Mutating a minibinder against geranyltranstransferase

An arginine with leucine and valine for neighbours gives this site its character, offering both a positive charge and a long stem to lean against. It belongs to the target, geranyltranstransferase (farnesyl diphosphate synthase) from Bacillales. The binder has 83 residues and three helices. All structures and binding effects here are computed estimates that await experimental confirmation.

Target sequence: MTNLPMNKLIDEVNNELSVAINKSVMDTQLEESMLYSLNAGGKRIRPVLLLLTLDSLNTEYELGMKSAIALEMIHTYSLIHDDLPAMDNDDYRRGKLTNHKVYGEWTAILAGDALLTKAFELISSDDRLTDEVKIKVLQRLSIASGPCWNGRRSNVRYAKRRPTN

Starting binder: MSKDPQAAAEMALDLVVQGNSDYSEEFKEIGDFSREIMKFAEDDDEDDDDDDEDEDEEEEEELEELFQEYAKMIRKAFKNLNQ

Predicted structure:
């Protein structure tokens, strides 16, 4: 079927993100901080692209749901940390106060850490994927969010410190 | 590829995370287009204090059109792969 409603996919992603966090987080403040930034996300481009790709390959898109929300969690973690005072020091993102302005810096740091770690837990625990595919998905995501990507984030800040003249 | 849902899951991740694929020139174009869609999303991530509901509907419509074109490209490439 070629006309999968985008709003349906967005709603399913939003629900799955909320369920994943509520099920796992015992600390109410940390849970609120994680959800604050996840819910501030709007269009869910990355997870929806993944689900739509599966549907377009004639594959049940729910097979990719854990991977889709993991992508969104990694994306959100990077935004929380990029906004921190030690990084870009931003007060606003998407028209809303950044996580650390609402919850404080150490809570925002922990929220980003928890989102990143949860993304890998979701994939490693996904009972819809074979172990072989899980490992390939985990490798792809850790490469995409690992030393190469974080090295670029570090180099951008280092370059800003350098004299230009 | 079409009969193996696990391989489809792996391919879907490759197309979205990398923004391209080494399967064929058609899939390479699909990867490039996913990158263009994500650039649209990055522009939307900037600070935007606009509360106009009509503009929100226009953005959703534009995004839906991009997603539909993306899906068409995949279906075409997948059909050709199975020939």
């Amino acid at each position: 079927m070629t006309n999968l409603p985008m709003n349906k996919l967005i709603d399913e992603v939003n629900n799955e993100l909320s369920v994943a966090i509520n099920k796992s987080v015992m600390d109410t403040q940390l849970e609120e901080s994680m959800l604050y930034s996840l819910n501030a996300g709007g269009k869910r481009i990355r997870p929806v692209l993944l689900l739509l790709t599966l549907d377009s390959l004639n594959t049940e898109y729910e097979l990719g749901m854990k991977s889709a929300i993991a992508l969104e969690m990694i994306h959100t973690y990077s935004l929380i940390h990029d906004d921190l005072p030690a990084m870009d020091n931003d007060d606003y993102r998407r028209g809303k106060l950044t996580n650390h302005k609402v919850y404080g810096e150490w809570t925002a740091i922990l929220a980003g850490d928890a989102l990143l770690t949860k993304a890998f837990e979701l994939i490693s625990s996904d009972d819809r994927l074979t172990d072989e595919v899980k490992i390939k998905v985990l490798q792809r995501l850790s490469i995409a969010s690992g030393p190469c990507w974080n090295g670029r984030r570090s180099n951008v800040r280092y370059a800003k410190r350098r004299p230009t003249n | 590829m079409s009969k193996d849902p696990q391989a489809a899951a792996e391919m879907a991740l490759d197309l979205v995370v990398q923004g391209n694929s080494d399967y064929s020139e058609e899939f390479k174009e699909i990867g490039d287009f996913s990158r263009e869609i994500m650039k649209f999303a990055e522009d939307d991530d900037e600070d935007d204090d606009d509360d106009d509901e009509d503009e929100d509907e226009e953005e959703e419509e534009e995004l839906e059109e991009l997603f539909q074109e993306y899906a068409k490209m995949i279906r075409k490439a997948f059909k050709n792969l199975n020939q």

1. Problem: The first candidate changes A to K at position 8, which touches target L57 and T59 from helix 1, and D to S at position 43, which has no lasting contact. Is it predicted to improve on the start? Solution: Yes, and it becomes the running best. Binder K8 hydrogen-bonds to target T59 and the L57 backbone, while S43 stays uninvolved, so the lysine's reach is the likelier contributor.

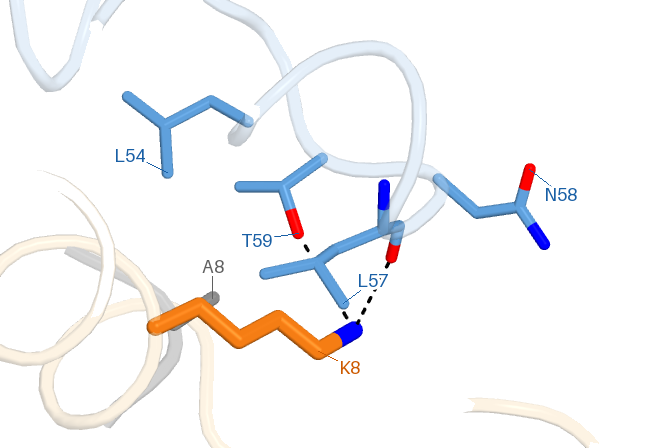
A to K at position 8, with the old side chain gray, the new one orange, and target L54, L57, N58 and T59 blue. The close-ups each come from a single predicted structure, whose polar contacts are dashed; the text counts only contacts that most of the models share.

2. Problem: Consider V to I at position 17, beside target L71 and A144, and L to D at position 63, which rests on target M6, K43 and I45. Do they raise, lower or preserve predicted binding? Solution: They lower it. Binder I17 reaches target L71, R140 and L141, while D63 pairs with target K43 but leaves M6 and I45. The salt bridge may not repay the lost nonpolar contact.

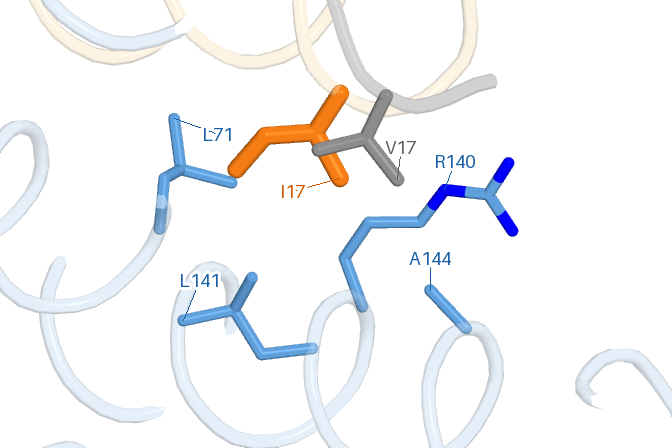
V to I at position 17, with target L71, R140, L141 and A144.

3. Problem: Binder L13 nestles among target L50, L71, V137 and R140, and Y70 on helix 3 covers target L49 and hydrogen-bonds to T53. How do L to I at position 13 and Y to K at position 70 affect the bound state? Solution: It is predicted to be greatly destabilised. I13 trades target L71 and R140 for S67, and K70 bonds to T53 without lying against it. Poorer packing at either position could be responsible.

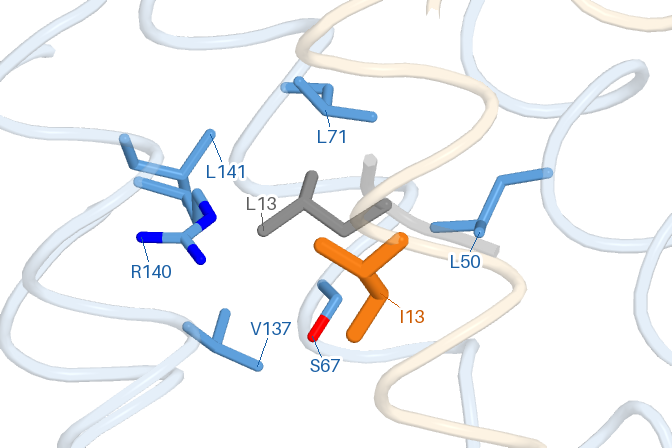
L to I at position 13, with target L50, S67, L71, V137 and R140.

4. Problem: Does D to E at position 14, paired with target R140, plus Y to V at position 70, over target L49 and T53, reduce affinity? Solution: Yes, predicted affinity falls sharply. Binder E14 keeps the salt bridge, but V70 only grazes L49 and loses T53. Valine is probably too short to replace the ring.

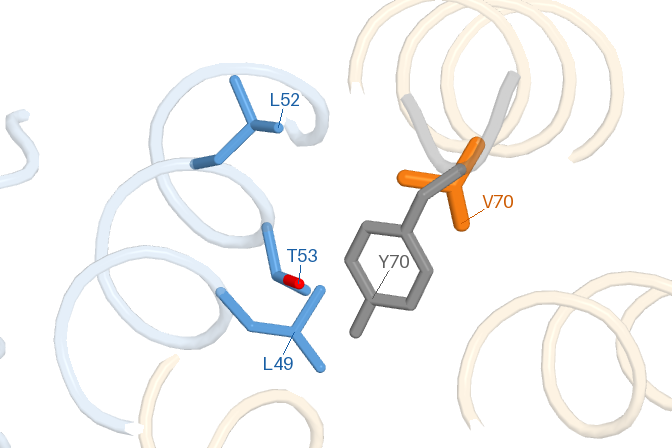
Y to V at position 70, with target L49, L52 and T53.

5. Problem: Binder Q6 hydrogen-bonds to target R128 and T130 in a loop, D14 pairs with target R140, and A71 touches target L52. Would Q to I at position 6, D to T at position 14 and A to L at position 71 improve on the running best? Solution: No, the prediction is a large step backward. I6 touches T130 and V133 without hydrogen bonds, T14 offers R140 only a hydrogen bond, and binder L71 stays on L52. Losing the polar hold on the loop is a plausible cause.

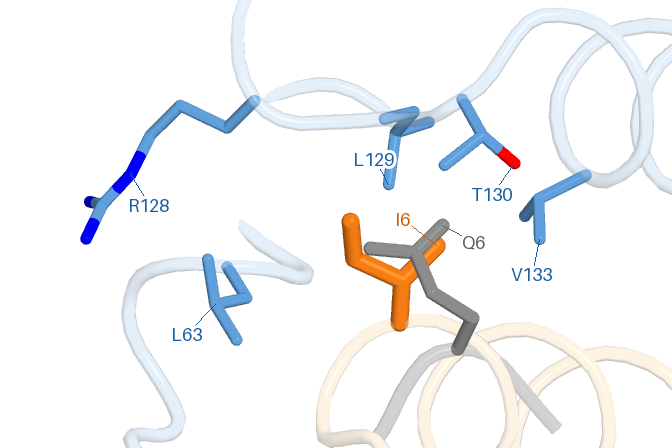
Q to I at position 6, with target R128, L129, T130 and V133.

6. Problem: Consider A to G at position 12, against target L50, T53 and L54; D to E at position 14, against R140; and M to D at position 38, against R46. Which way does predicted binding move? Solution: Far downward. Binder G12 scarcely reaches L50 and T53, although E14 and D38 form salt bridges with the arginines. Glycine may leave a gap and loosen helix 1, and aspartate gives up methionine's nonpolar surface.

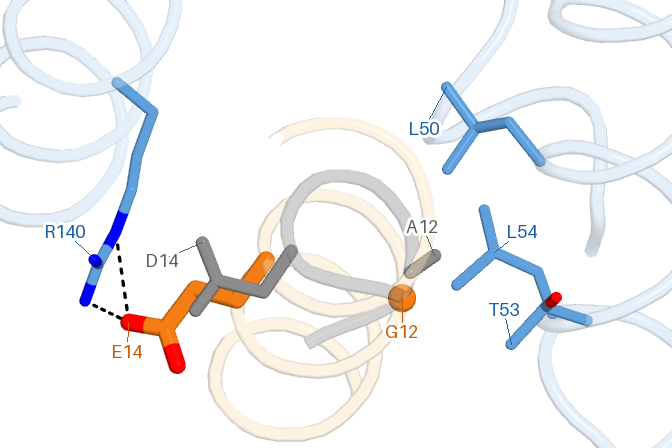
A to G at position 12 and D to E at position 14, with target L50, T53, L54 and R140.

7. Problem: Binder K8 bonds to target L57 and T59, E10 pairs with target K136 and R140, and D14 also pairs with R140. What do K to A at position 8, E to L at position 10 and D to N at position 14 do to the bound state? Solution: Its computed stability barely changes, and the running best stays. A8 touches T59, L10 lies against K136 and V137, and N14 hydrogen-bonds to R140. New nonpolar contact may offset the lost polar links.

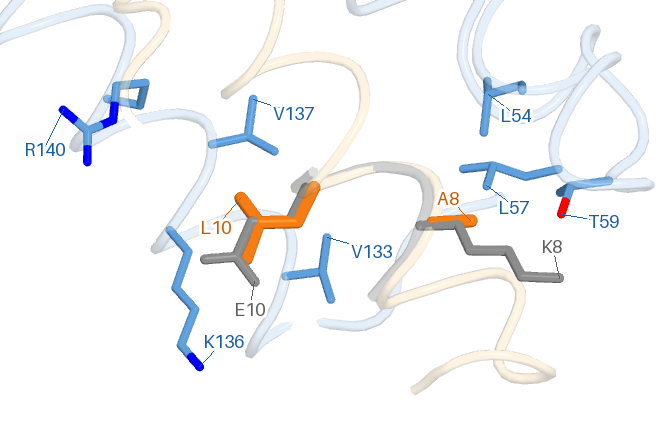
K to A at position 8 and E to L at position 10, with target L57, T59, K136, V137 and R140.

8. Problem: Is affinity reduced by L to N at position 13, amid target L50, L71, V137 and R140, with E to F at position 60, which brushes target M6? Solution: Yes, a steep drop is predicted. The candidate cannot be placed reliably on the target, so its contacts offer no explanation. Asparagine may be too short and polar for this pocket.

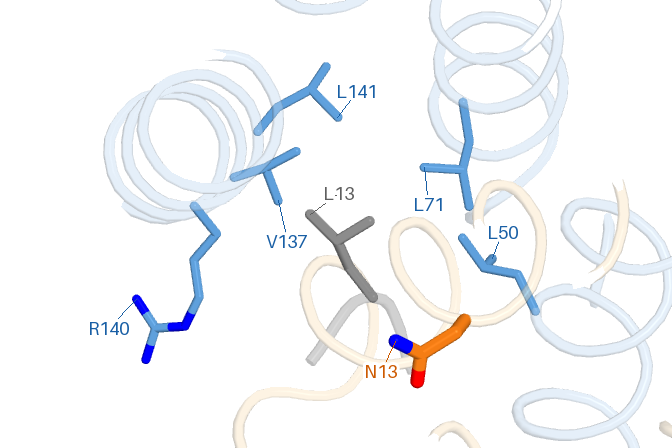
L to N at position 13, overlaid on the earlier design's pose, with target L50, L71, V137 and R140.

9. Problem: This candidate changes D to E at position 45, beside target K43 and R94, and I to Q at position 74, against target T53, S56 and L57. Is it expected to bind better? Solution: No, worse. Binder E45 moves its salt bridge from K43 to R94, and Q74 makes only a hydrogen bond to T53. Losing isoleucine's broad packing seems the likelier cost.

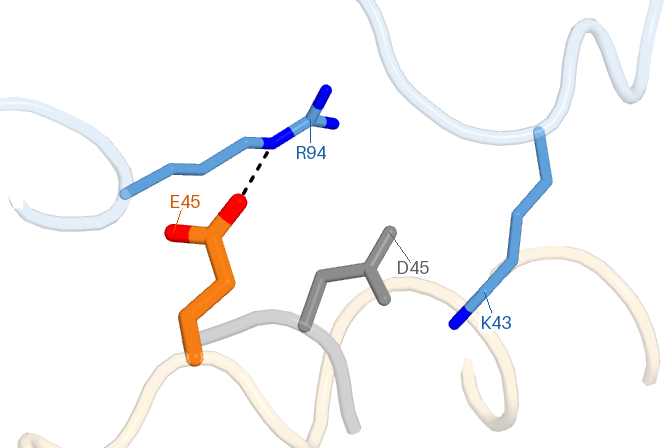
D to E at position 45, with target K43 and R94.

10. Problem: Consider A to M at position 41, touching target I45, and F to Y at position 67, among target M6, I45, V48, L49 and L52. Is predicted binding raised, lowered or preserved? Solution: Roughly preserved, and neither mutation is kept. Binder M41 adds contact with target K43, while Y67 retains all but I45. The similar ring presumably does much the same job.

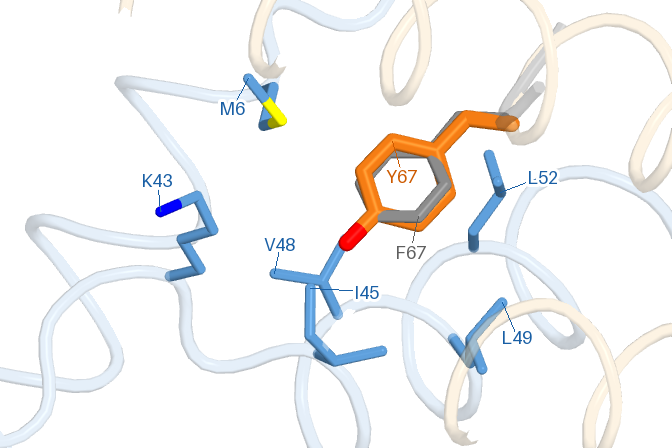
F to Y at position 67, with target M6, I45, V48, L49 and L52.

11. Problem: How does the bound state respond to M to W at position 38, which leans on target R46 from helix 2, and Y to V at position 70, over target L49 and T53? Solution: It is strongly destabilised in the prediction. Binder W38 and V70 each merely skim L49. Both candidates with V70 fare badly, casting suspicion on it, though tryptophan may also fit poorly.

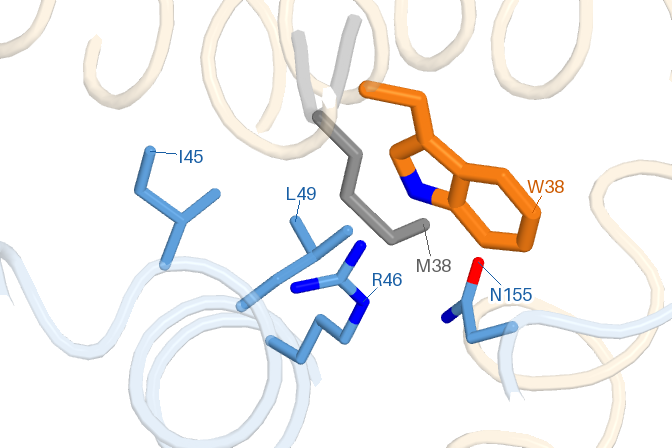
M to W at position 38, with target I45, R46 and L49.

12. Problem: Binder L13 sits by target L50, L71, V137 and R140, E59 pairs with target K43, and Y70 meets target L49 and T53. Do L to Q at position 13, E to D at position 59 and Y to F at position 70 reduce affinity? Solution: No, predicted affinity stays about level, and the running best stands. Q13 touches L50 and V137 and bonds to the V137 backbone, D59 disengages, and F70 stays on L49. Glutamine's reach may compensate for its polarity, and the ring at 70 seems to matter more than the hydroxyl.

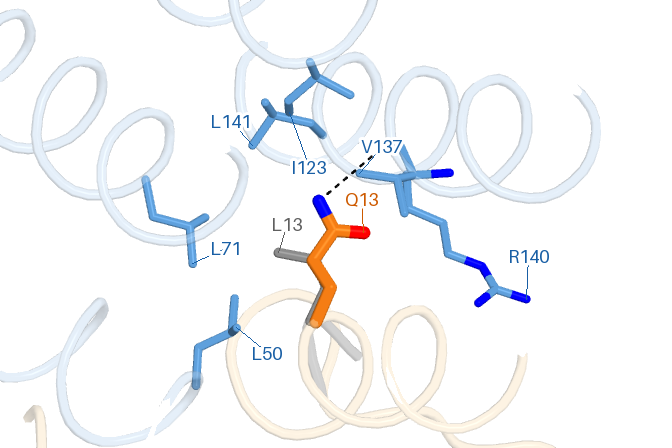
L to Q at position 13, with target L50, L71, V137 and R140.

13. Problem: Binder M38 and E42 both meet target R46, and binder L63 rests on target M6, K43 and I45. Are M to E at position 38, E to G at position 42 and L to W at position 63 a predicted improvement? Solution: No, a step backward. E38 takes over the R46 salt bridge, the G42 backbone bonds to target R94, and W63 keeps leucine's partners. These contacts do not readily explain the decline.

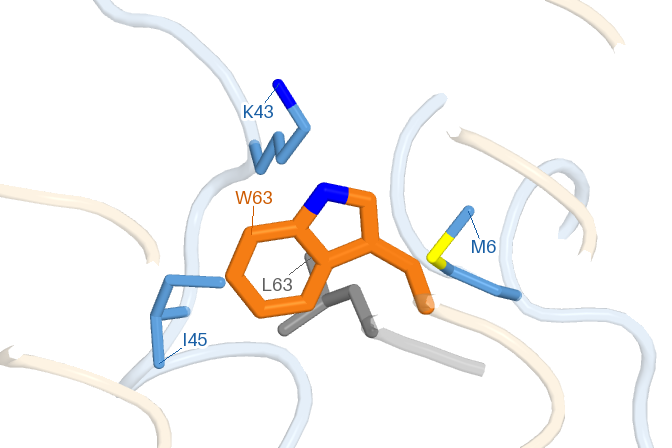
L to W at position 63, with target M6, K43 and I45.

14. Problem: Consider A to V at position 12, against target L50, T53 and L54, and L to F at position 13, against target L50, L71, V137 and R140. What happens to predicted binding? Solution: It weakens. Binder V12 keeps its partners, while F13 leaves L50 and gains target S67 and L141. Binder K8 and V16 also lose contacts, suggesting that the added bulk displaces helix 1.

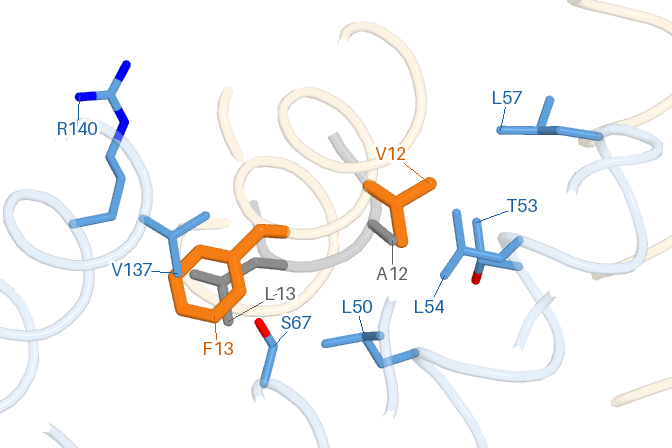
A to V at position 12 and L to F at position 13, with target L50, T53, L54, S67 and V137.

15. Problem: Binder E42 pairs with target R46, and F67 sits among target M6, I45, V48, L49 and L52. How do E to D at position 42 and F to L at position 67 affect the bound state? Solution: It is predicted to be stabilised, and both mutations join the running best. D42 keeps the salt bridge, and L67 gives up only V48. Binder I37 gains I45 and L49, and D44 pairs with target K43, so the smaller side chains may let helix 2 settle closer.

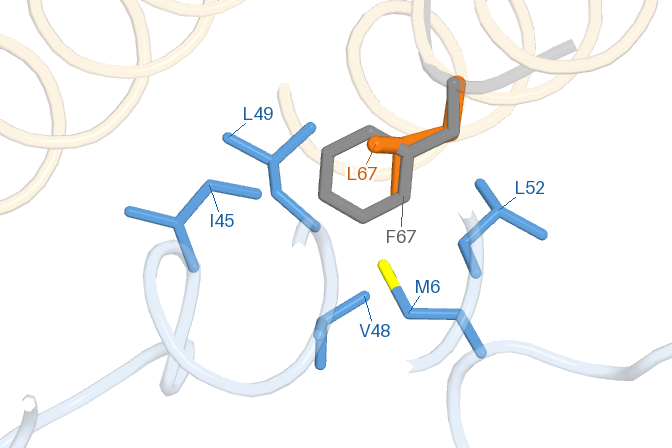
F to L at position 67, with target M6, I45, V48, L49 and L52.

16. Problem: Does D to E at position 45, now touching target R94, with F to H at position 78, touching target L57, reduce affinity? Solution: No, computed affinity is about the same, and neither is adopted. Binder E45 adds a salt bridge to R94, and H78 stays on L57. Both positions appear to tolerate similar shapes.

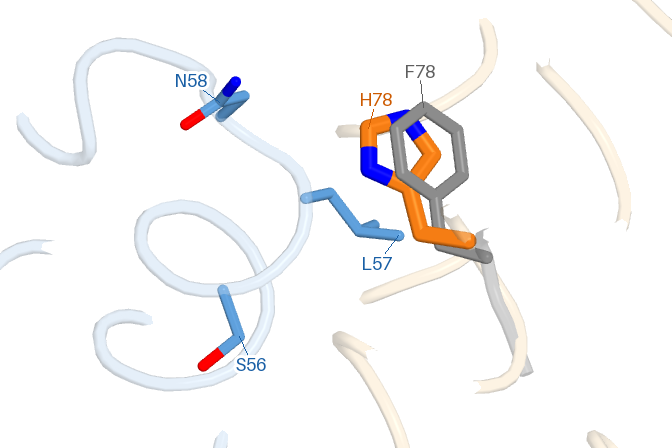
F to H at position 78, with target S56, L57 and N58.

17. Problem: Binder E10 pairs with target K136 and R140, Q18 lies in a loop without lasting contact, and M38 touches target R46 and L49. Would E to L at position 10, Q to G at position 18 and M to I at position 38 improve predicted binding? Solution: Yes, and all are carried forward. L10 lies along K136, V137 and R140, G18 stays free, and I38 keeps methionine's partners. Leucine may suit the valine and the nonpolar stems of the basic residues, though its effect is not isolated.

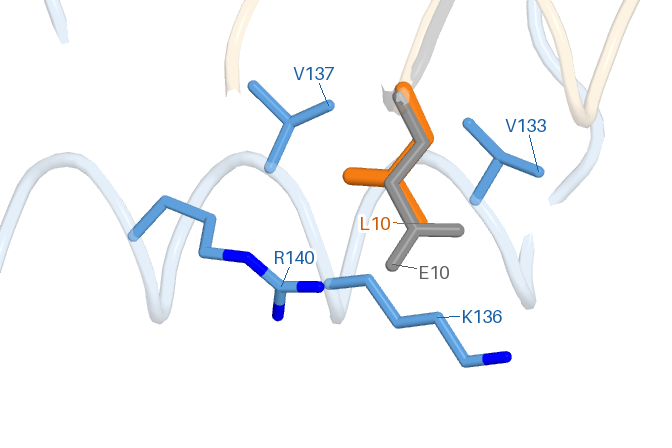
E to L at position 10, with target V133, K136, V137 and R140.

18. Problem: Consider R to K at position 75, against target S56, and F to Y at position 78, against target L57 and N58. Does predicted binding rise, fall or hold? Solution: It roughly holds, leaving the running best unchanged. Binder K75 and Y78 keep the same partners, probably because charge and ring are conserved.

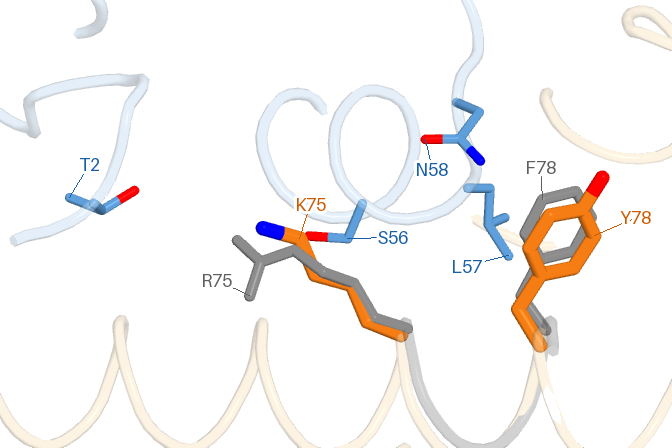
R to K at position 75 and F to Y at position 78, with target T2, S56, L57 and N58.

The overall best is candidate 17, which includes the mutations of candidates 1 and 15 and is predicted to bind far better than the start.

Final binder: MSKDPQAKALMALDLVVGGNSDYSEEFKEIGDFSREIIKFADSDDEDDDDDDEDEDEEEEEELEELLQEYAKMIRKAFKNLNQ

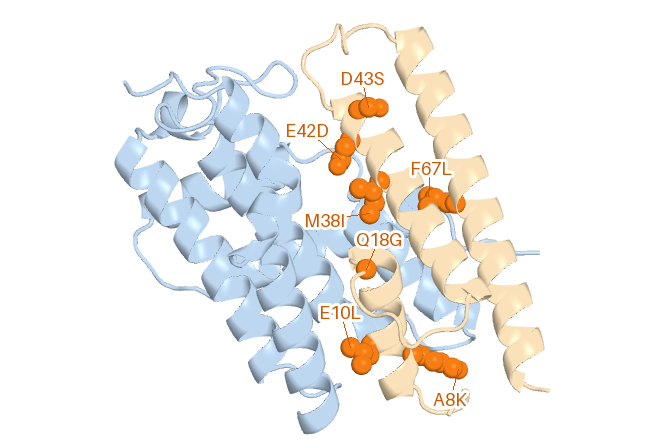
The final complex, with the target pale blue, the binder pale orange, and side chains that differ from the start as orange spheres.

What does this target want from a binder? On helix 1, the predictions favor hydrogen-bonding Q6 and K8 facing the target's loops, L10 along target K136, V137 and R140, and small A12 against target L50, T53 and L54. Position 13 suits leucine and appears to tolerate glutamine. Binder D14 pairs with target R140, though asparagine seems acceptable there.

On helices 2 and 3, they favor nonpolar binder residues I37, I38, L63, L67 and I74 over the target's stretch from I45 to L57, with an aromatic ring at position 70. Acidic side chains at 42, 44 and 45 meet target R46, K43 and R94.

The predictions discourage isoleucine at 6, glycine or valine at 12, isoleucine, asparagine or phenylalanine at 13, acids or tryptophan at 38 and 63, loss of the ring at 70, and glutamine at 74. Every mutation comes with companions, so each of these preferences remains an inference.